The target was a DUF2794 domain-containing protein from Elstera.

Target sequence: MTGLIHLSDFRPNRHRVTFNRAELQEILNLYSRRVSRGEWRDYAIDMGNGVAMFSIFRSSFELPLYSIVKRASGRQTDYVLMSGRQKLRQERSLAELLAYLDARALSLVK

Starting nanobody, numbered sequentially along the chain: QVQLVETGGGLVQPGGSLRLSCTASGFTFKSHIVTWYRQAPGKQRELVAVILVAFGLTNYTDSVRGRFTISRDNTKNMVYLQMNSLKPEDTAVYYCNVRAAGSWGQGTQVTVSS

This is the structural model for those sequences.
């Protein structure tokens, strides 16, 4: 009849979180405005372990100035703005998170 | 050491077209943002177009939107700037850049004159 089920026989589907094309376009639009002013110069995208991260670099690329983190939160998606290890803002809308970042970056340039 | 080379500039009449190319040695564009800048005599260098190469996503400064198209060919490791409906105001030295390059290339001269 049915035998024992070994744990090694299970391969659960891993949920991957990625930025979709519309999200990347929104991020690139903001990035382009800041690159034209010389404030941001490069990026990195990291994906895995239920998280996607878009990191933004200033005049030095050793440390990111900001990171936009997309993560699953139950059935919903959260977006987190990080600076180093500090969480600056958390929103359920990427547009709202980017509006916050845009306002913050403008204030710093003043 | 990353080196970028811009080619394809020249003299063209208003309304004409040119295609600029950006090539690299020792470097692959695929995982980077590549930016075209231009600098006219006596002016500051300004952004023209940007591409997120891995995904083909682009943006442009307002003065060239609809006339210029940035694109890439990952199999040839090249980035292009197609310039249509050229105006005298587009006259400048054009540069491509990535952060990894560390310095500007020589650029390529575009001159739009009747």
């Amino acid at each position: 009849m049915t035998g024992l089920i070994h744990l090694s026989d299970f391969r659960p589907n891993r949920h991957r979180v990625t930025f979709n094309r519309a999200e990347l376009q929104e991020i690139l639009n903001l990035y382009s405005r800041r690159v034209s002013r010389g404030e941001w110069r490069d990026y990195a995208i990291d994906m895995g372990n239920g998280v996607a991260m878009f990191s933004i670099f200033r005049s030095s690329f050793e440390l990111p100035l900001y990171s936009i983190v997309k993560r699953a939160s139950g059935r919903q998606t959260d977006y987190v703005l990080m600076s180093g290890r500090q969480k600056l803002r958390q929103e359920r809308s990427l547009a709202e998170l980017l509006a916050y970042l845009d306002a913050r970056a403008l204030s710093l340039v003043k | 050491q990353v080196q970028l080379v811009e080619t394809g500039g020249g003299l063209v009449q208003p309304g004409g077209s040119l295609r600029l190319s950006c090539t690299a040695s020792g470097f692959t564009f695929k995982s980077h943002i590549v930016t075209w800048y231009r600098q006219a005599p006596g002016k500051q260098r300004e952004l023209v177009a940007v591409i997120l190469v891995a995904f083909g996503l682009t943006n442009y400064t307002d003065s060239v939107r609809g006339r210029f198209t940035i694109s890439r060919d990952n199999t040839k490791n090249m980035v292009y700037l197609q310039m249509n409906s050229l105006k005298p105001e587009d006259t400048a030295v054009y540069y491509c850049n990535v952060r990894a390059a560390g310095s500007w290339g020589q650029g390529t001269q575009v001159t739009v004159s009747s």

All structures here were computer models, and every effect on binding was predicted from the modelled interface rather than measured.

The first mutant combined L52R, G56I and L57F in the nanobody's CDR2. The starting design, which served as the baseline, had no reliable pose, so the old residues had no identifiable partners. Computed binding went down. The mutant also lacked a dependable pose, leaving no contacts to explain the loss.

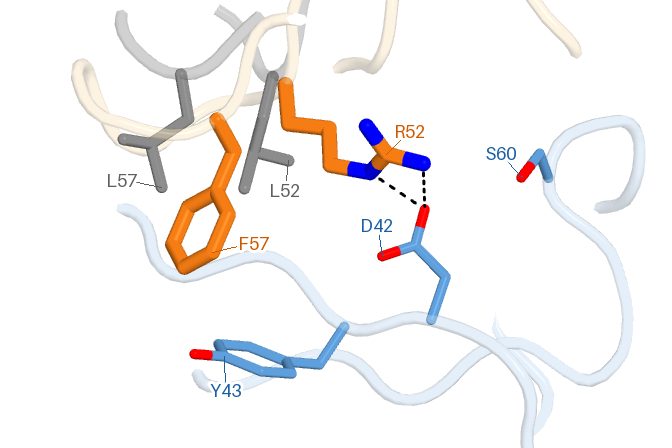
L52R and L57F near target Asp42, Tyr43 and Ser60, with old side chains in gray, new ones in orange and target residues in blue. Here and below, any dashes link polar atoms that lie close in one sampled model; only those that persist from model to model count as bonds in the text.

I33S replaced a hydrophobic CDR1 residue, likewise without known contacts, with a small polar one. This was predicted to weaken binding. The placement remained uncertain, and the contribution of the isoleucine could not be traced.

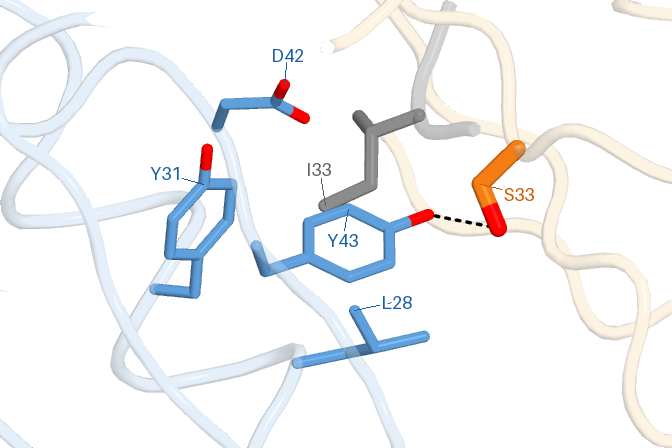
I33S with target Leu28, Tyr31, Asp42 and Tyr43.

R99Q removed a positive charge from CDR3, where the arginine had no established partner. The mutant was predicted to bind more tightly and became the baseline. A credible pose emerged, with Gln99 resting against target Arg41 and CDR2 lying along the target's helical residues. A neutral side chain may have been easier to accommodate beside Arg41 in this sequence, although that contact alone hardly explained the new pose.

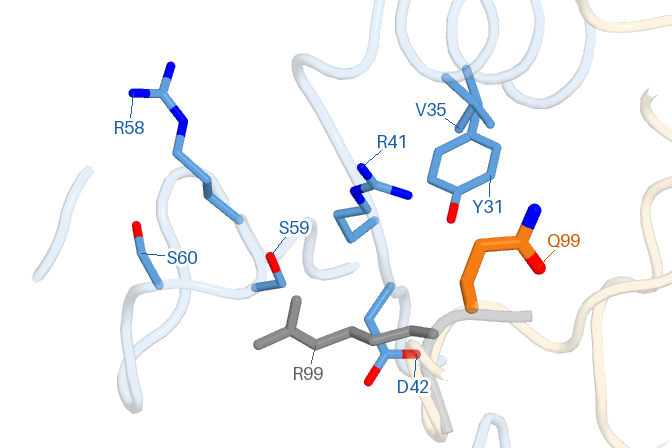
R99Q among target residues including Val35, Arg41 and Asp42.

I33F and F55E were introduced together. Binder Ile33 had packed against target Tyr31 and Tyr43, while Phe55 in CDR2 had touched target Leu24 and hydrogen-bonded through its backbone to Arg21. The pair was predicted to destabilize the complex, and the pose became unreliable. A ring might have crowded the tyrosines, or a carboxylate might have suited the leucine poorly, but the effects could not be separated.

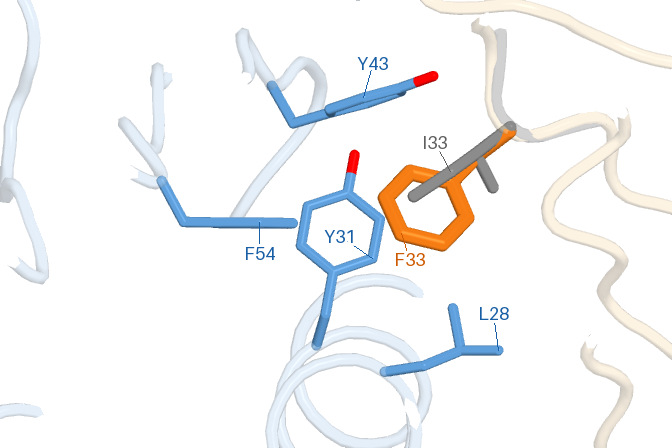
I33F with target Leu28, Tyr31, Tyr43 and Phe54.

L57I moved the branch point of a CDR2 side chain that lay against target Arg21, Leu24 and Gln25. Computed binding was essentially unchanged, and the baseline kept its leucine. Ile57 retained those partners and reached target Leu28, while binder Leu52 picked up target Leu24 and the Gly56 backbone bonded to Arg21. The additions brought no net benefit, suggesting that either aliphatic isomer covered this patch adequately.

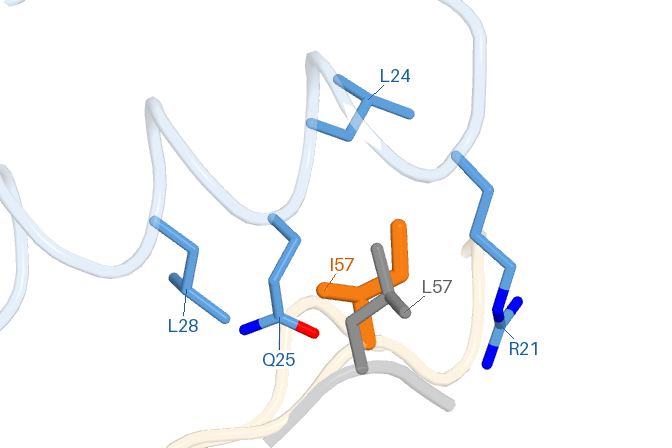
L57I with target Arg21, Leu24, Gln25 and Leu28.

F55H exchanged the phenyl ring beside target Leu24 for an imidazole, at the residue whose backbone bonded to target Arg21. This mutant was predicted to bind more weakly and had no well-defined pose. Histidine could in principle supply the same backbone bond, so its smaller, more polar ring was probably a poorer partner for the leucine.

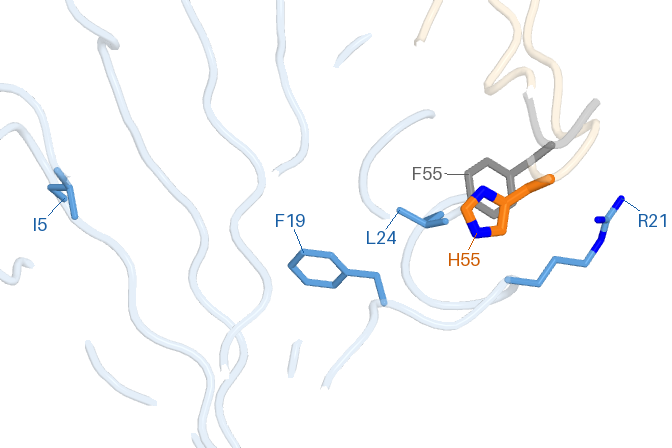
F55H with target Ile5, Phe19, Arg21 and Leu24.

L57D put a negative charge where binder Leu57 had met target Arg21, Leu24 and Gln25. Computed binding fell sharply, and the model no longer placed the nanobody with confidence. Although the nearby arginine offered a possible salt bridge, stripping water from a carboxylate beside Leu24 probably cost more than such a pairing could repay.

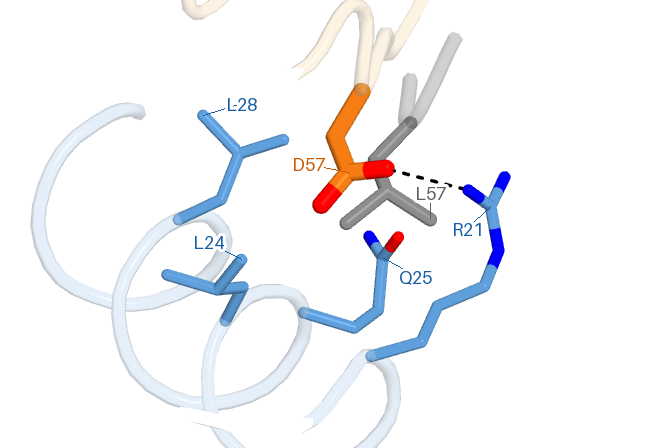
L57D with target Arg21, Leu24, Gln25 and Leu28.

Another mutant carried I33P, V50W and F55Y. Binder Ile33 had contacted target Tyr31 and Tyr43, Val50 had contacted target Leu28 and Ser32, and Phe55 had engaged target Arg21 and Leu24. The combination was predicted to weaken binding greatly, and no trustworthy pose remained. Proline's constraint on the backbone, tryptophan's bulk and tyrosine's added hydroxyl were all possible causes.

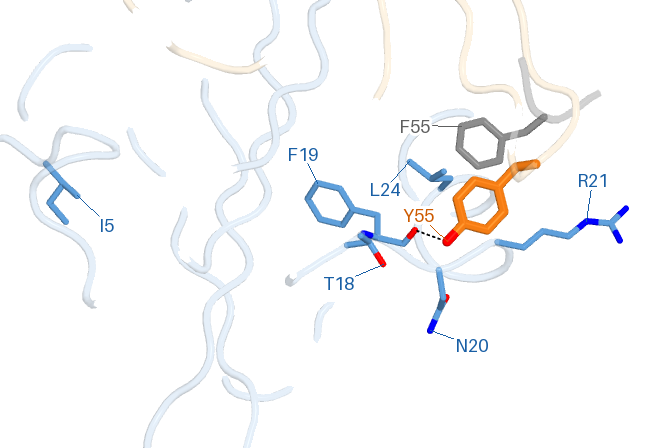
F55Y among target residues including Phe19, Arg21 and Leu24.

L57F, now on its own, placed an aromatic ring at the binder position facing target Arg21, Leu24 and Gln25. It was predicted to destabilize the complex severely, leaving the pose unresolved. Since isoleucine had been tolerated, the site appeared to select for size and shape as well as hydrophobicity.

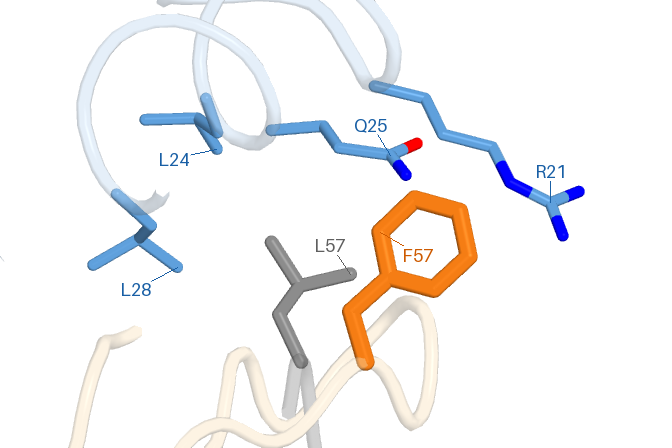
L57F with target Arg21, Leu24, Gln25 and Leu28.

F29L in CDR1 and A101I in CDR3 altered residues that had made no consistent contact with the target. Computed binding went up, and both mutations entered the baseline. Neither new side chain touched the target steadily. However, binder Ala100 gained a backbone-to-backbone hydrogen bond with target Arg41 and packed against Asp42, while the backbone of binder Ser31 lost its bond to target Tyr43. The benefit was probably indirect, through the seating of the loops, and could not be assigned to either mutation.

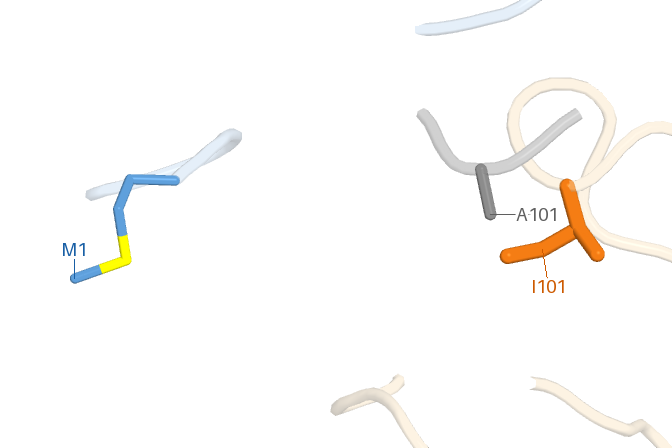
A101I shown with target Met1.

N59H replaced a CDR2 asparagine that had hydrogen-bonded to target Asn29 and Ser32. Weaker binding was predicted. His59 kept the bond to Asn29 but merely rested against Ser32. Binder Val50 also lost touch with target Leu28, although binder Ser31 regained its backbone bond to Tyr43. The compact amide, able both to donate and to accept hydrogen bonds, seemed to fit this polar spot better than a ring.

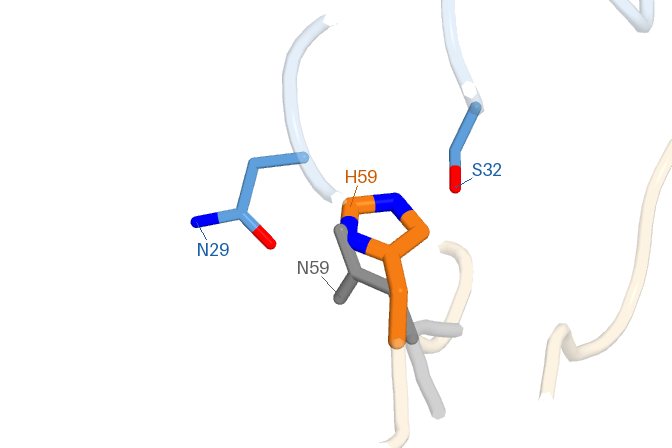
N59H with target Asn29 and Ser32.

A100T enlarged the CDR3 residue that paired its backbone with that of target Arg41 and touched Asp42. The mutation was predicted to destabilize the complex. Thr100 still contacted Asp42, but the backbone bond disappeared and the pose shifted. A side chain branched so near the main chain probably hindered the close approach that this pairing required.

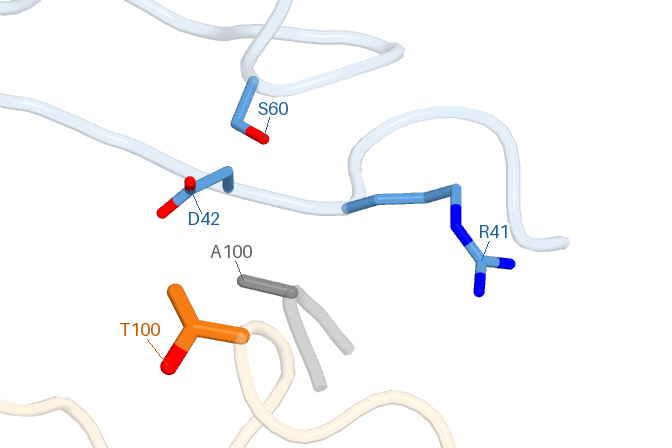
A100T with target Arg41, Asp42 and Ser60.

S31D, H32K and Q99R changed charges in CDR1 and CDR3. Binder Ser31 had only grazed target Tyr43, and His32 had brushed Asp42 and Tyr43. Gln99 had packed against target Val35 and Arg41 and bonded to the Val35 backbone. The mutant was predicted to bind more tightly, and all three mutations were carried forward. Lys32 formed a salt bridge with target Asp42, while Asp31 remained peripheral. Arg99 kept the packing without the hydrogen bond, and binder Asn59 lost its bond to target Ser32. The salt bridge was a plausible source of the gain, though it was never tested alone. The return of Arg99 showed that a positive charge could be accommodated there in this setting.

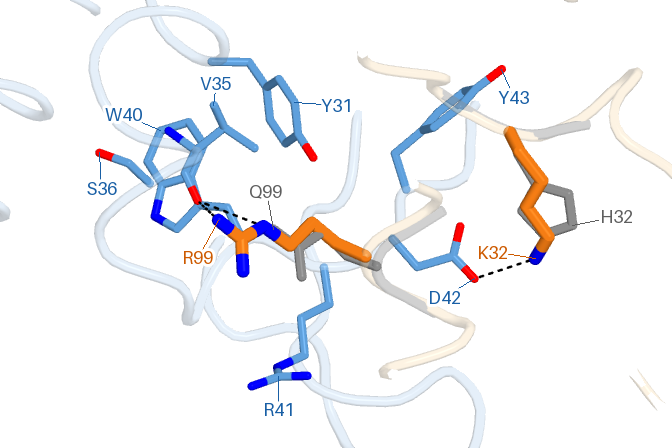
Q99R and H32K among target residues including Val35, Arg41, Asp42 and Tyr43.

L52Y substituted a phenol ring for the CDR2 leucine that packed against target Leu28 and Tyr43. Computed binding dropped steeply, and the pose could no longer be trusted. The space between these target residues was probably too confined for a long, rigid side chain.

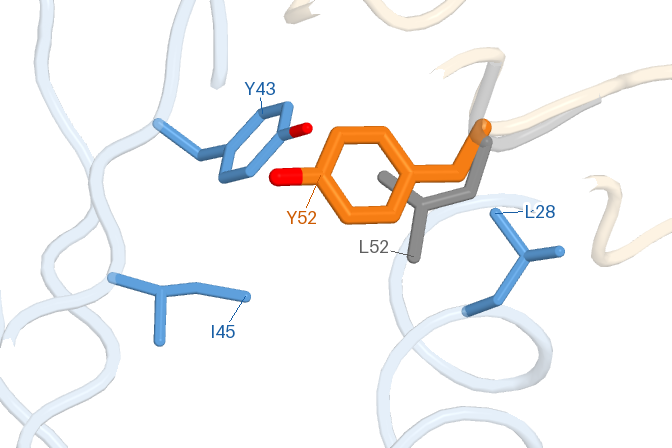
L52Y with target Leu28, Tyr43 and Ile45.

I33W and G56Y added aromatic bulk to CDR1 and CDR2. Binder Ile33 had sat against target Tyr31 and Tyr43, whereas Gly56 had made only glancing contact with target Arg21. The mutant was predicted to bind far more weakly and found no convincing pose. Tryptophan may have overfilled the site, or the loop may have needed glycine's flexibility.

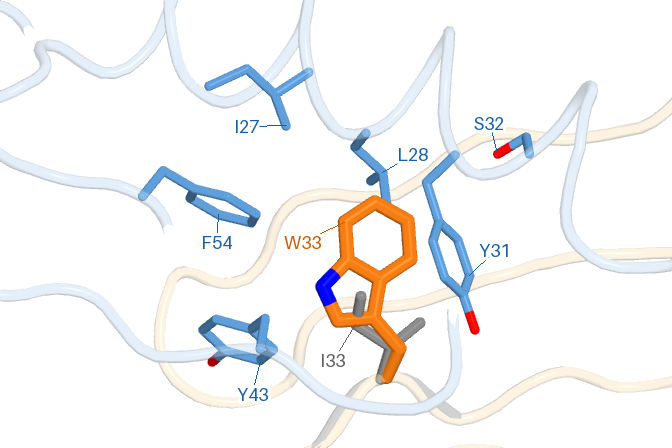
I33W among target residues including Leu28, Tyr31 and Tyr43.

V50I added one carbon to a CDR2 side chain that, in this baseline, touched target Leu28 and Tyr31. It was predicted to strengthen binding and was retained. Ile50 packed against target Leu28 and Ser32, binder Asn59 recovered its bond to that serine, and Arg99 bonded to the backbone of target Ser36. The modest enlargement probably improved the fit against the helix and helped align these polar groups.

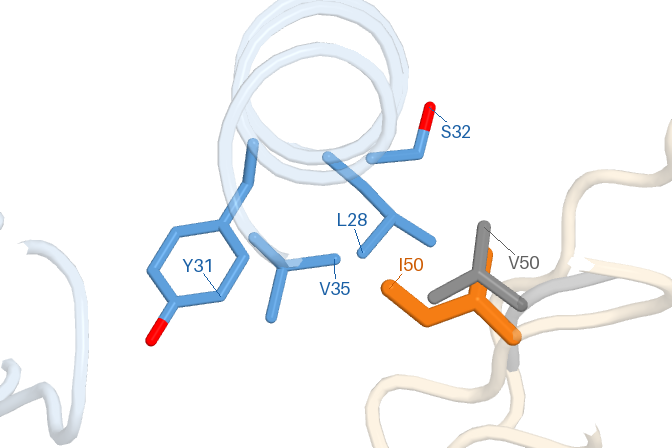
V50I with target Leu28, Tyr31, Ser32 and Val35.

L57N substituted an amide of similar size for the binder leucine lying against target Arg21 and Leu24. Computed binding went down substantially, and the baseline stood. Asn57 still touched Leu24 and formed hydrogen bonds to target Gln25 and the Arg21 backbone. These apparently failed to compensate for the lost nonpolar packing, consistent with the result for aspartate.

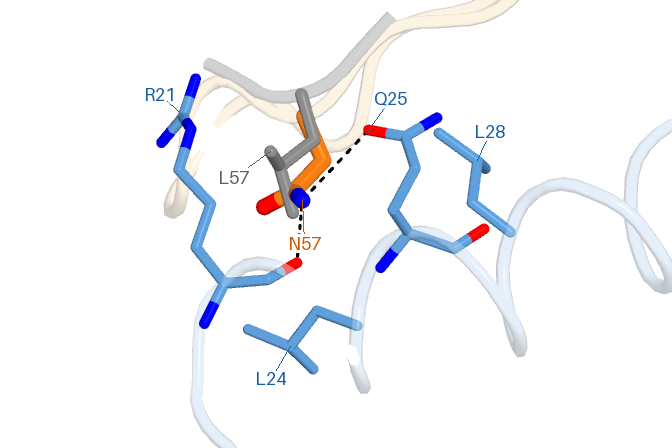
L57N with target Arg21, Leu24, Gln25 and Leu28.

The best design carried F29L, S31D, H32K, V50I and A101I, with position 99 back at its original arginine. It had a confidently modelled interface and was predicted to bind far more tightly than the starting nanobody.

Final sequence: QVQLVETGGGLVQPGGSLRLSCTASGFTLKDKIVTWYRQAPGKQRELVAIILVAFGLTNYTDSVRGRFTISRDNTKNMVYLQMNSLKPEDTAVYYCNVRAIGSWGQGTQVTVSS

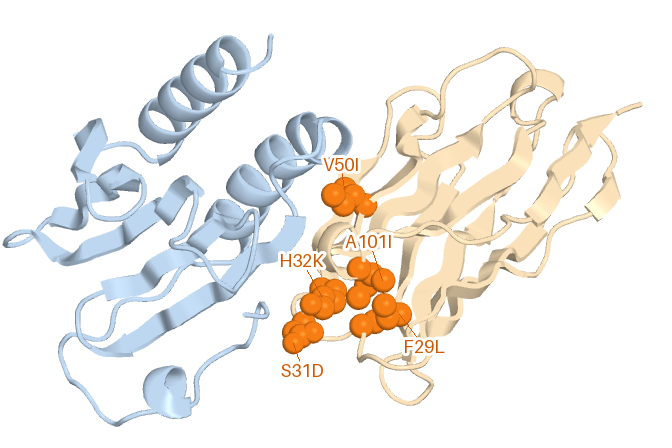
The final complex, with the target in pale blue, the binder in pale orange and side chains differing from the start as orange spheres.

Overall, the predictions favored closely fitted nonpolar side chains over target Leu24, Leu28, Tyr31 and Tyr43. On the binder, this meant Ile33, Ile50, Leu52, Phe55 and leucine or isoleucine at 57. Around this core, they favored binder Asn59 bonding to target Asn29 and Ser32, and a small Ala100 allowing backbone pairing with target Arg41. The favored arrangement also included binder Lys32 opposite target Asp42, Arg99 reaching the backbone of target Val35 and Ser36, and bonds from the backbones of binder Phe55 and Thr58 to target Arg21 and Gln25, respectively.

The predictions disfavored aromatic rings at binder positions 52 and 57, polar replacements at 33, 55 and 57, histidine at 59 and threonine at 100. Large rings at 33 and 50 appeared only in combinations, all predicted to bind more weakly. On this surface, a snug aliphatic fit appeared to matter more than added bulk or hydrogen bonds gained at its expense.